# A nanobody against a DUF1330 domain-containing protein

An arginine on a β-strand, with a glutamate for a neighbor, marks the site that this nanobody faces on its target, a DUF1330 domain-containing protein. Loops and stretches of helix make up the rest of the site. Every structure and outcome here is a computed prediction, and none has been tested at the bench.

Target sequence: MSSILPNDEALRALASNPDESIVVMLNLLKFRGEEGAQAYGRYMKNVSKILEARGARVVYSGKATELLVGDETWDAIILVEYPSRKVFLEMINSPEYQKAHVDREQGLERTVLYAMSSMGEGERFSK

Starting nanobody: EVQLVESGGGVVQPGGSLRLSCVASRITISNNVMAWYRQTPGNQRDWLATIGSDDKTAYADSVKGRFTVSRDNAKNTVYLQMNSLRPEDTALYYCRDQKSGYWGQGTLVTVSS

Here is the predicted structure of the unmutated complex.
């Protein structure tokens, strides 16, 4: 059973990361059926102003269609860009975000949330 | 499309001050979150500060207390006041519009004795 909430250890690791550059949050989403997708839609509607006020932006969203390789199914992906890890952490700890998050919990059967650093041109995966 | 033009960079001694300006066109900065970043060769652009449409600000720990972001909506301009400058502040400084994601061209700050 996948967790839909960030654990405290992962949040502490994010907070201690000295990287002050732009962070992109990868969200893989599996909805609790049609009702779950509707609940997640309400969450996104409610959170969009919170994101905008903090300088965050949705840079990609997509519905999954054909699984070409692998054996895990997902319904959607959303990439959200934040000015820095600090700005993301301040947002999730804010009262206005905590009020909005109920629909997220109701919407998701499972999820992955990964903090990503963007690669520059010519940057290699290996050191 | 969106244009952001930074200026005010230059050479300054350690302990000195500079004020950077970022003049925007084709956007109205009063509605947007604006940010300052800096970059040294071979490294990522590091976030320094944001200023929201409500004038709320946030700062990276490395510059908190030394740098102040502000804006003048009538001039469509964002400022970065940099005090107590150190050699490690030497970098190319960028303004960014957080709504569109567009960057300025950068202005160079060199802190050396």
């Amino acid at each position: 059973m996948s967790s839909i909430l960030p654990n405290d250890e992962a949040l502490r690791a994010l907070a201690s990361n000295p990287d002050e550059s732009i962070v992109v949050m990868l969200n893989l989403l599996k909805f609790r059926g049609e009702e779950g997708a509707q609940a997640y839609g309400r969450y996104m509607k409610n959170v969009s102003k919170i994101l905008e006020a903090r300088g965050a932006r949705v840079v990609y969203s997509g519905k999954a269609t054909e699984l070409l390789v692998g054996d895990e199914t997902w319904d959607a992906i959303i990439l959200v860009e934040y000015p820095s890890r600090k700005v993301f952490l301040e947002m999730i700890n804010s009262p206005e975000y905590q009020k909005a998050h109920v629909d997220r919990e109701q919407g998701l059967e499972r999820t992955v949330l990964y903090a990503m650093s963007s690669m520059g041109e010519g940057e290699r995966f290996s050191k | 499309e969106v244009q952001l033009v930074e200026s005010g960079g230059g050479v300054v001694q350690p302990g000195g001050s500079l004020r950077l300006s970022c003049v925007a066109s084709r956007i109205t900065i009063s509605n947007n979150v604006m940010a300052w970043y800096r970059q040294t060769p071979g490294n990522q652009r590091d976030w320094l500060a944001t200023i929201g449409s409500d004038d709320k600000t946030a700062y990276a720990d490395s510059v908190k207390g030394r740098f102040t972001v502000s804006r003048d909506n009538a001039k469509n301009t964002v400022y970065l006041q940099m005090n107590s400058l150190r050699p490690e502040d030497t970098a190319l400084y960028y303004c960014r519009d957080q709504k569109s994601g567009y960057w300025g061209q950068g202005t160079l700050v060199t802190v050396s004795s």

Residues are numbered sequentially along each chain, without an antibody numbering scheme. Mutations always refer to the nanobody, and each mutant is built on and compared with the incumbent, the best design so far.

In the starting model, the target's Arg57 forms hydrogen bonds with the backbone of Lys99 and Ser100 in the nanobody's CDR3, while the target's Glu81 makes a salt bridge with CDR3's Arg96. Val33 of CDR1 rests on the target's Ala53 and Gly55. The framework also takes part: its Tyr37 and Trp103 cover the target's Ile22, and its Trp47 lies across the target's Pro83, Ser84, Lys86 and Val87.

## The outer edge of CDR1 and CDR2

The double mutant N31K, S53T is a better predicted binder than the starting design. Neither position, 31 in CDR1 or 53 in CDR2, touches the target consistently before or after, so contacts do not explain the gain. The mutations arrive together and neither can claim it alone. Both are carried forward in the new incumbent.

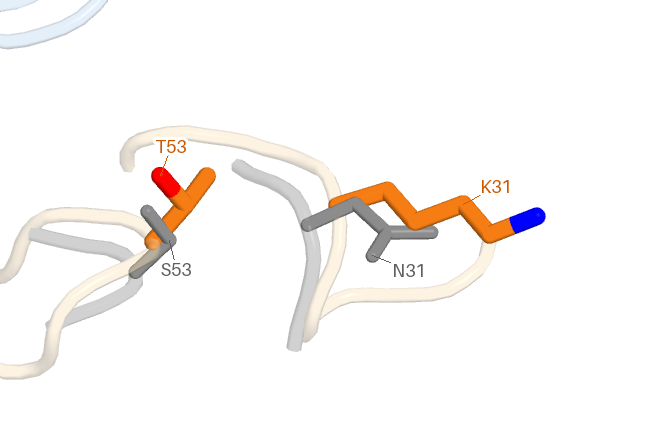
N31K and S53T, with old side chains in gray and new ones in orange; target residues, blue in the close-ups, are too distant to appear here. Only one of the repeated predictions is pictured each time, with dashes for its possible hydrogen bonds; the text goes by what most predictions agree on, which may be fewer bonds.

## CDR3 and the surface around the target's Gly55 and Arg57

With Q98M, predicted affinity decreases. Gln98 in CDR3 lies against the target's Gly55 and hydrogen-bonds to its backbone. Methionine keeps the packing and also reaches the target's Pro83, but it has no amide to make that bond. The extra nonpolar contact apparently does not make up for the loss, and Gln98 stays.

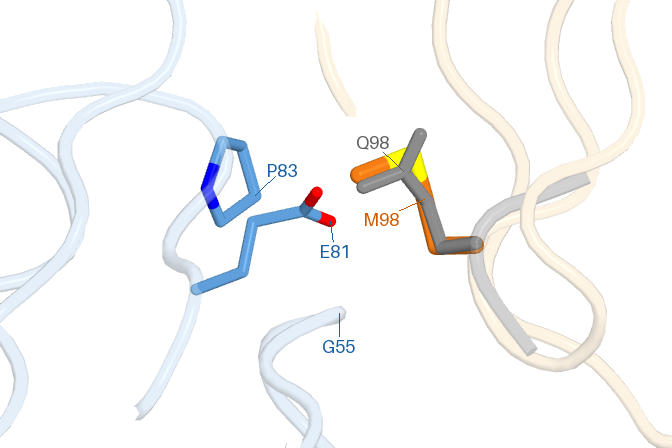
Q98M beside the target's Gly55, Glu81 and Pro83.

K99W, one residue further along CDR3, is expected to be a much weaker binder. Lys99 bonds to the target's Arg57 through its backbone, which tryptophan could in principle do too, yet the mutant cannot be placed reliably on the target. The bulky ring may be hard to accommodate, or the loop may depend on something lysine supplies.

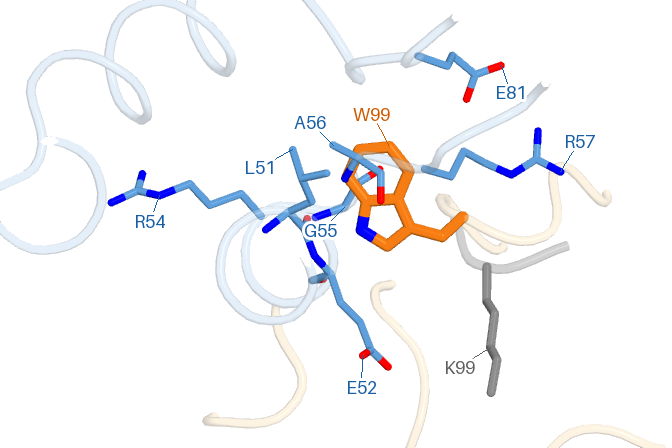
K99W laid onto the incumbent's pose, with target residues including Gly55, Arg57 and Glu81.

Predicted binding is far weaker for V33L with T50I. In the incumbent, Val33 of CDR1 contacts the target's Ala53 and Gly55, and Thr50 of CDR2 just grazes the target's Arg54 and Pro83. The mutant has no dependable binding geometry. Both replacements are larger and could crowd this patch, although the pair does not reveal which is responsible.

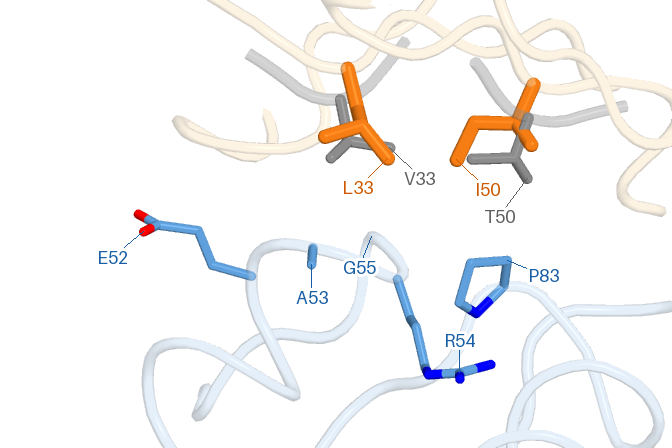
V33L and T50I near the target's Ala53, Arg54, Gly55 and Pro83.

G101R is predicted to bind much worse. Gly101 in CDR3 only brushes the target's Arg57, and with arginine in its place the model finds no convincing arrangement of the complex. Repulsion between the arginines is one possibility. Another is that the loop needs glycine's small size or backbone freedom.

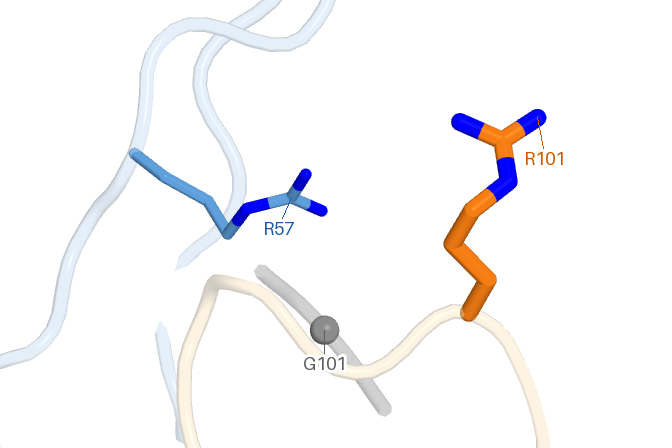
G101R superimposed on the incumbent's pose, next to the target's Arg57.

K99G is a far poorer predicted binder. Its position on the target is uncertain, so the backbone bond from residue 99 to the target's Arg57 can no longer be assessed. Since both tryptophan and glycine fare badly, excess bulk cannot be the whole explanation. The lysine side chain may help hold CDR3 in shape, even though the contact itself uses the backbone.

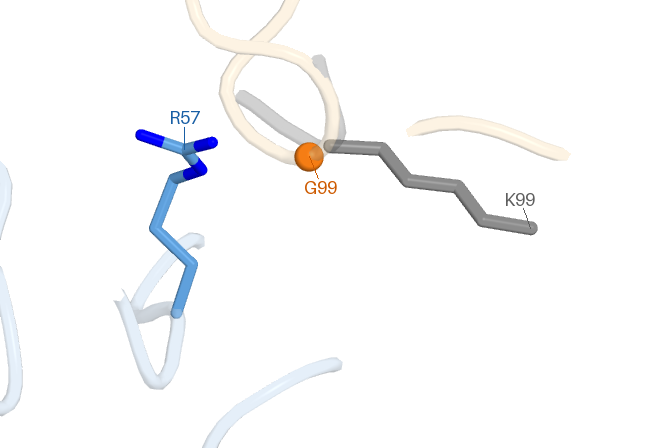
K99G overlaid on the incumbent's pose, with the target's Arg57.

## CDR2 and neighboring CDR1

Combining T50R and Y59G in CDR2 makes predicted affinity decrease sharply. Thr50 lightly touches the target's Arg54 and Pro83, and the backbone of Tyr59 hydrogen-bonds to the target's Lys86. The mutant yields no trustworthy complex. Arginine would bring a long, positive side chain near the target's Arg54, while glycine could loosen the segment that meets Lys86, and these effects cannot be separated.

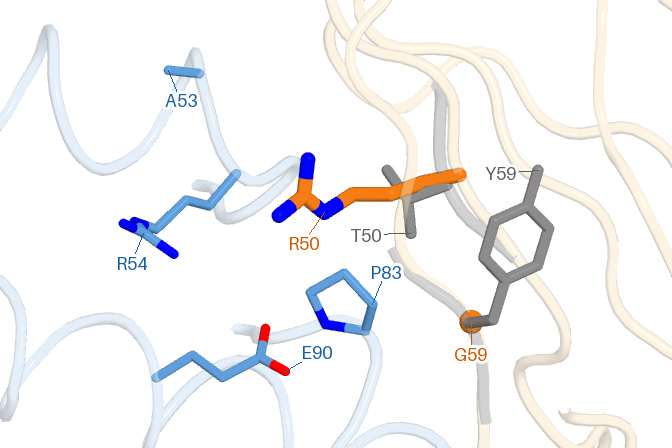
T50R and Y59G, with the target's Ala53, Arg54, Pro83 and Glu90.

G52H is expected to be a much weaker binder. Gly52 in CDR2 makes no lasting contact, whereas histidine hydrogen-bonds to the backbone of the target's Ala53 and leans on the target's Arg54. These additions look favorable and do not account for the result. Fitting a ring here may strain the loop or disturb the way it approaches the target.

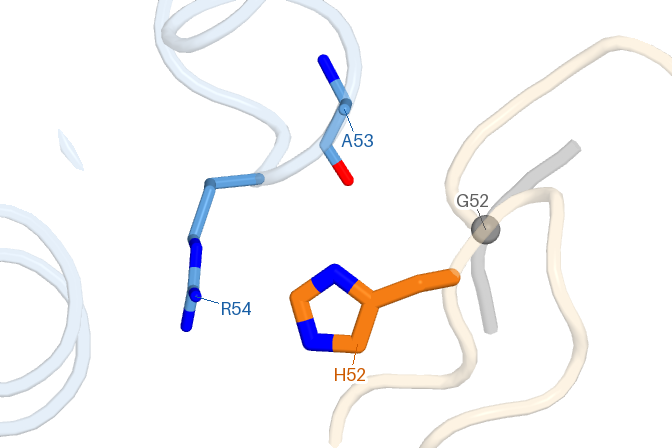
G52H alongside the target's Ala53 and Arg54.

For K31S, predicted binding is weaker. Neither lysine nor serine at this CDR1 position stays in contact with the target, so any effect is presumably indirect, perhaps through charge or loop conformation. Lys31 is retained, though its advantage over serine does not establish how much it contributed alongside S53T.

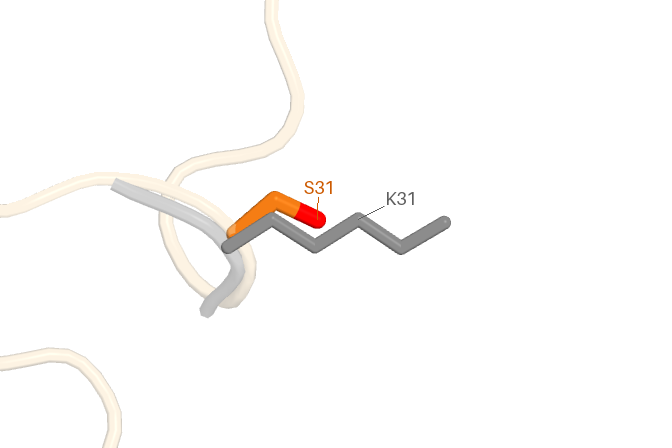
K31S, with no target residue near enough to be drawn.

## Where CDR1 and CDR3 meet the target

V33G together with G101A is predicted to bind far worse. In CDR1, valine's packing against the target's Ala53 and Gly55 gives way to faint contact with the target's Glu52 and Gly55. In CDR3, Ala101 presses on the target's Arg57, which glycine only skimmed, and the backbone bond from the nanobody's Lys99 to that arginine disappears. Either change could be costly.

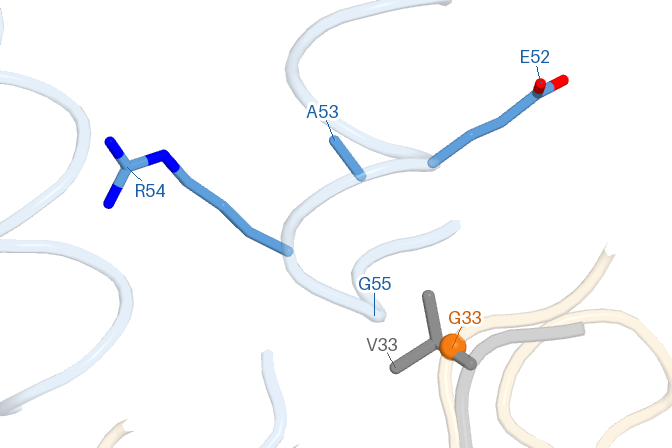
The V33G mutation of the pair, facing the target's Glu52, Ala53, Arg54 and Gly55.

G101A alone is also a much poorer predicted binder. Glycine's light touch on the target's Arg57 is replaced by a complex too uncertain to interpret. A single added methyl group is enough for a large loss, so the preceding double mutant says little about V33G.

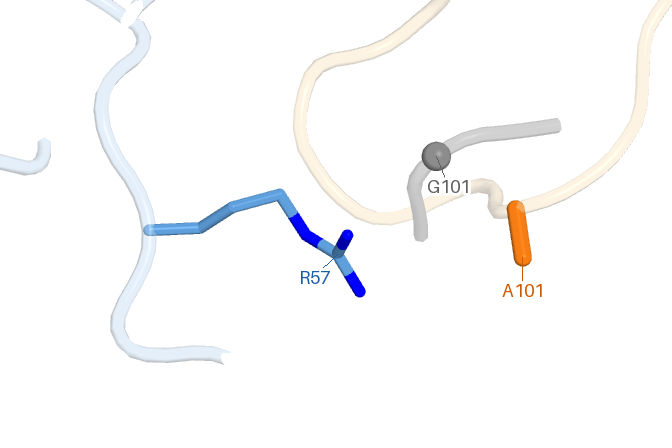
G101A placed on the incumbent's pose, beside the target's Arg57.

With G101S, predicted affinity again decreases steeply. Serine offers a small hydroxyl that could in principle bond to the target's Arg57, which lies just within reach of Gly101, but no reliable binding mode emerges. Making the side chain polar does not appear to help.

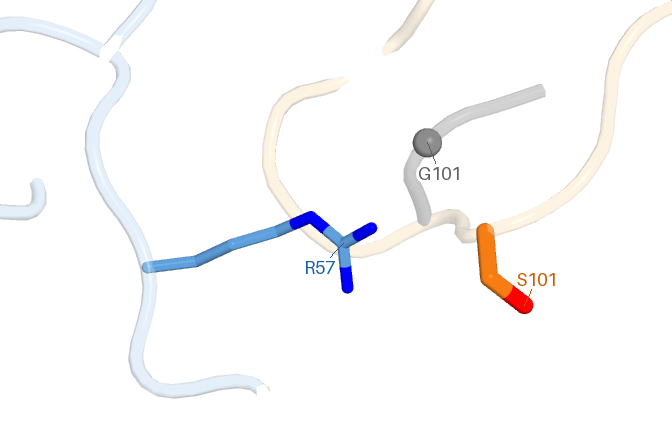
G101S and the target's Arg57.

Predicted binding is much weaker with G101N. Asparagine can adopt some of the backbone conformations usually left to glycine, yet the model cannot settle this mutant on the target. That hints that the space beside the target's Arg57 matters, as well as the backbone angles.

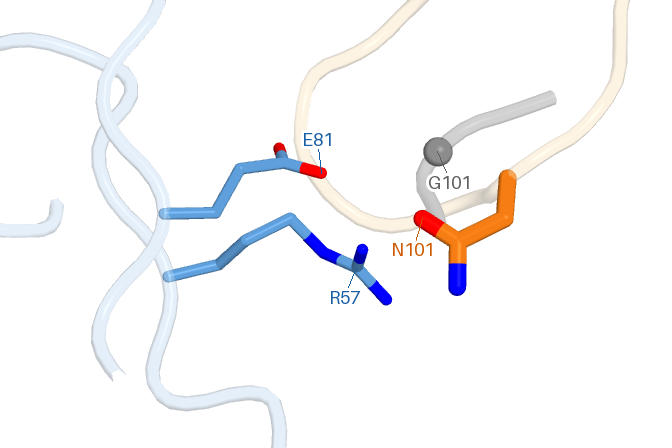
G101N laid onto the incumbent's pose, near the target's Arg57 and Glu81.

G101Q is expected to be a far weaker binder. Glutamine has a longer, more flexible reach toward the target's Arg57, but its complex is likewise poorly defined. Charged, nonpolar and polar replacements have all fared badly, which suggests that what suits position 101 is the absence of a side chain. The incumbent still carries only N31K and S53T.

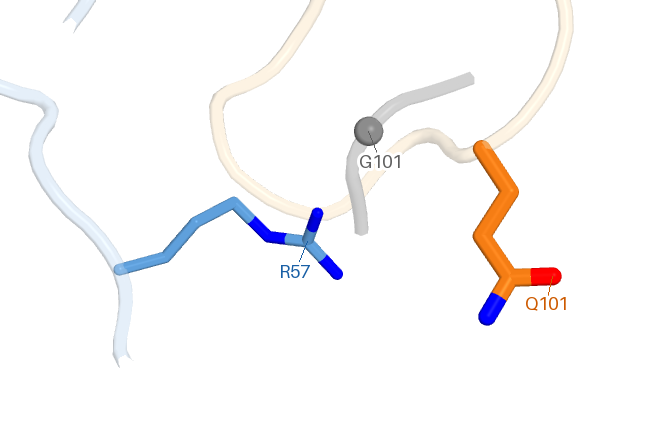
G101Q superimposed on the incumbent's pose, with the target's Arg57.

## CDR2 and the helix bearing the target's Lys86

With A58L, predicted affinity increases. Ala58 in CDR2 scarcely reaches the target's Glu90, whereas leucine nestles against Lys86, Val87 and Glu90 on the same helix. Valine is nonpolar, and lysine and glutamate have hydrocarbon stems beneath their charged tips, so leucine probably fills a nonpolar space that alanine leaves open. The nanobody's Val33 also gains contact with the target's Arg54. A58L joins the incumbent.

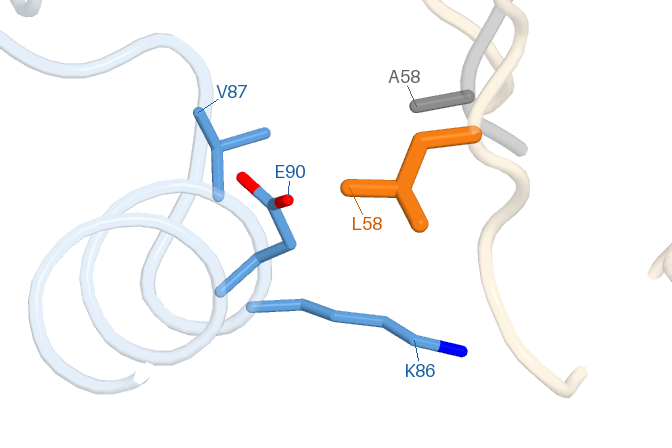
A58L against the target's Lys86, Val87 and Glu90.

## The CDR loops around the target's Ala53 and Arg54

V33A is predicted to bind better. Val33 in CDR1 sits against the target's Ala53, Arg54 and Gly55, while alanine only grazes these and the target's Glu52. The gains appear in CDR2. The nanobody's Thr53 now rests on the target's Ala53 and forms a backbone-to-backbone hydrogen bond with it, and the nanobody's Asp54 makes a salt bridge with the target's Arg54. Framework Asp46 is also no longer close to the like-charged Asp19 of the target.

A plausible reading is that valine acts as a spacer, and trimming it lets CDR2 close onto the target. That fits the poor showing of the mutant containing the larger Leu33, although that one carried a second mutation. V33A is carried forward.

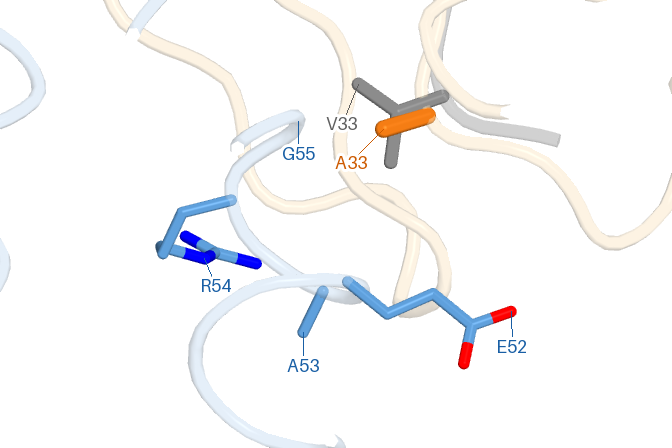
V33A opposite the target's Glu52, Ala53, Arg54 and Gly55.

Y59P with G101P is a much poorer predicted binder. Locally little changes: Pro59 in CDR2 keeps the backbone bond to the target's Lys86, and Pro101 in CDR3 skims the target's Arg57 as glycine did. Elsewhere, the target's Arg54 loses both its salt bridge with the nanobody's Asp54 and its packing with the nanobody's Lys56, and Gln98 loses its bond to the backbone of the target's Gly55. Rigid prolines may shift the loops. The earlier results make G101P a likely culprit, but this mutant does not isolate it, and neither mutation is kept.

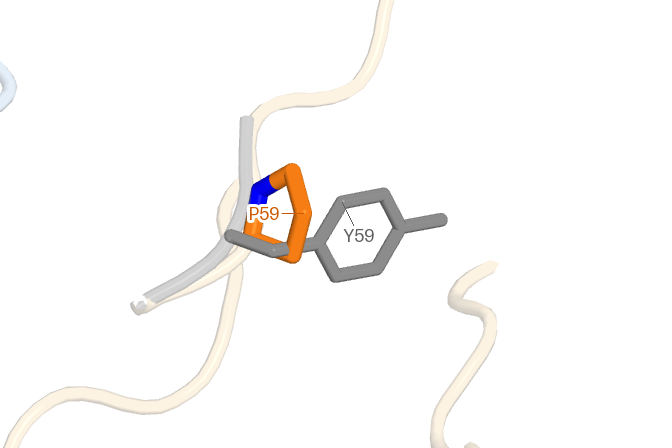
The Y59P mutation of the pair, with no target residue close enough to be shown.

## The whole interface

The best design carries N31K, V33A, S53T and A58L. It is expected to be a much stronger binder than the starting nanobody, and its interface is modelled with confidence.

Final nanobody: EVQLVESGGGVVQPGGSLRLSCVASRITISKNAMAWYRQTPGNQRDWLATIGTDDKTLYADSVKGRFTVSRDNAKNTVYLQMNSLRPEDTALYYCRDQKSGYWGQGTLVTVSS

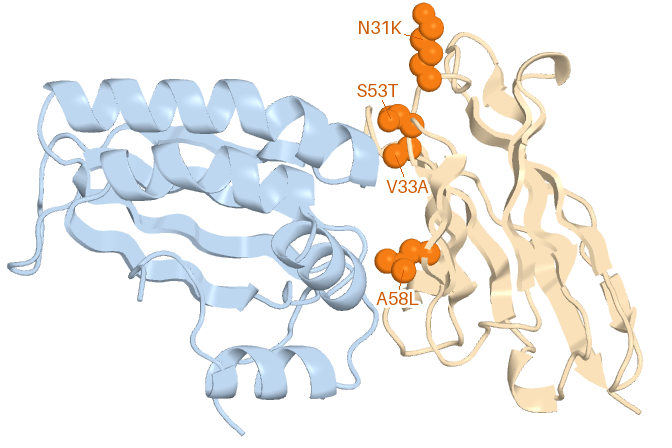
The final complex, with the target in pale blue, the nanobody in pale orange and the side chains that differ from the start as orange spheres.

The predictions favor a binder that covers the target's nonpolar patches. The nanobody's Tyr37 and Trp103 lie over the target's Ile22, and Trp47 spans the surface from the target's Pro83 to Val87, although these framework aromatics are never varied here. Position 58 benefits from a larger aliphatic side chain, with leucine meeting the target's Lys86, Val87 and Glu90. Position 33 does better with alanine than valine, apparently leaving room for Thr53 to reach the target's Ala53.

Around these patches, the modelled interface pairs opposite charges: the nanobody's Asp54, Asp61 and Arg96 meet the target's Arg54, Lys86 and Glu81, respectively. Hydrogen bonds run from the backbones of the nanobody's Trp47, Tyr59 and Ser100 to the target's Glu20, Lys86 and Arg57, and position 98 prefers an amide that can bond to the backbone of the target's Gly55. Lysine is the favored residue among those tried at 31 and 99, though neither makes a steady contact in the final model.

The predictions argue against any of the tested side chains in place of Gly101, against histidine in place of Gly52 and, less certainly, against added bulk at 33 and 50. They also caution against judging a mutation by its own contacts, since on this target a side chain that touches less can let its neighbors fit better.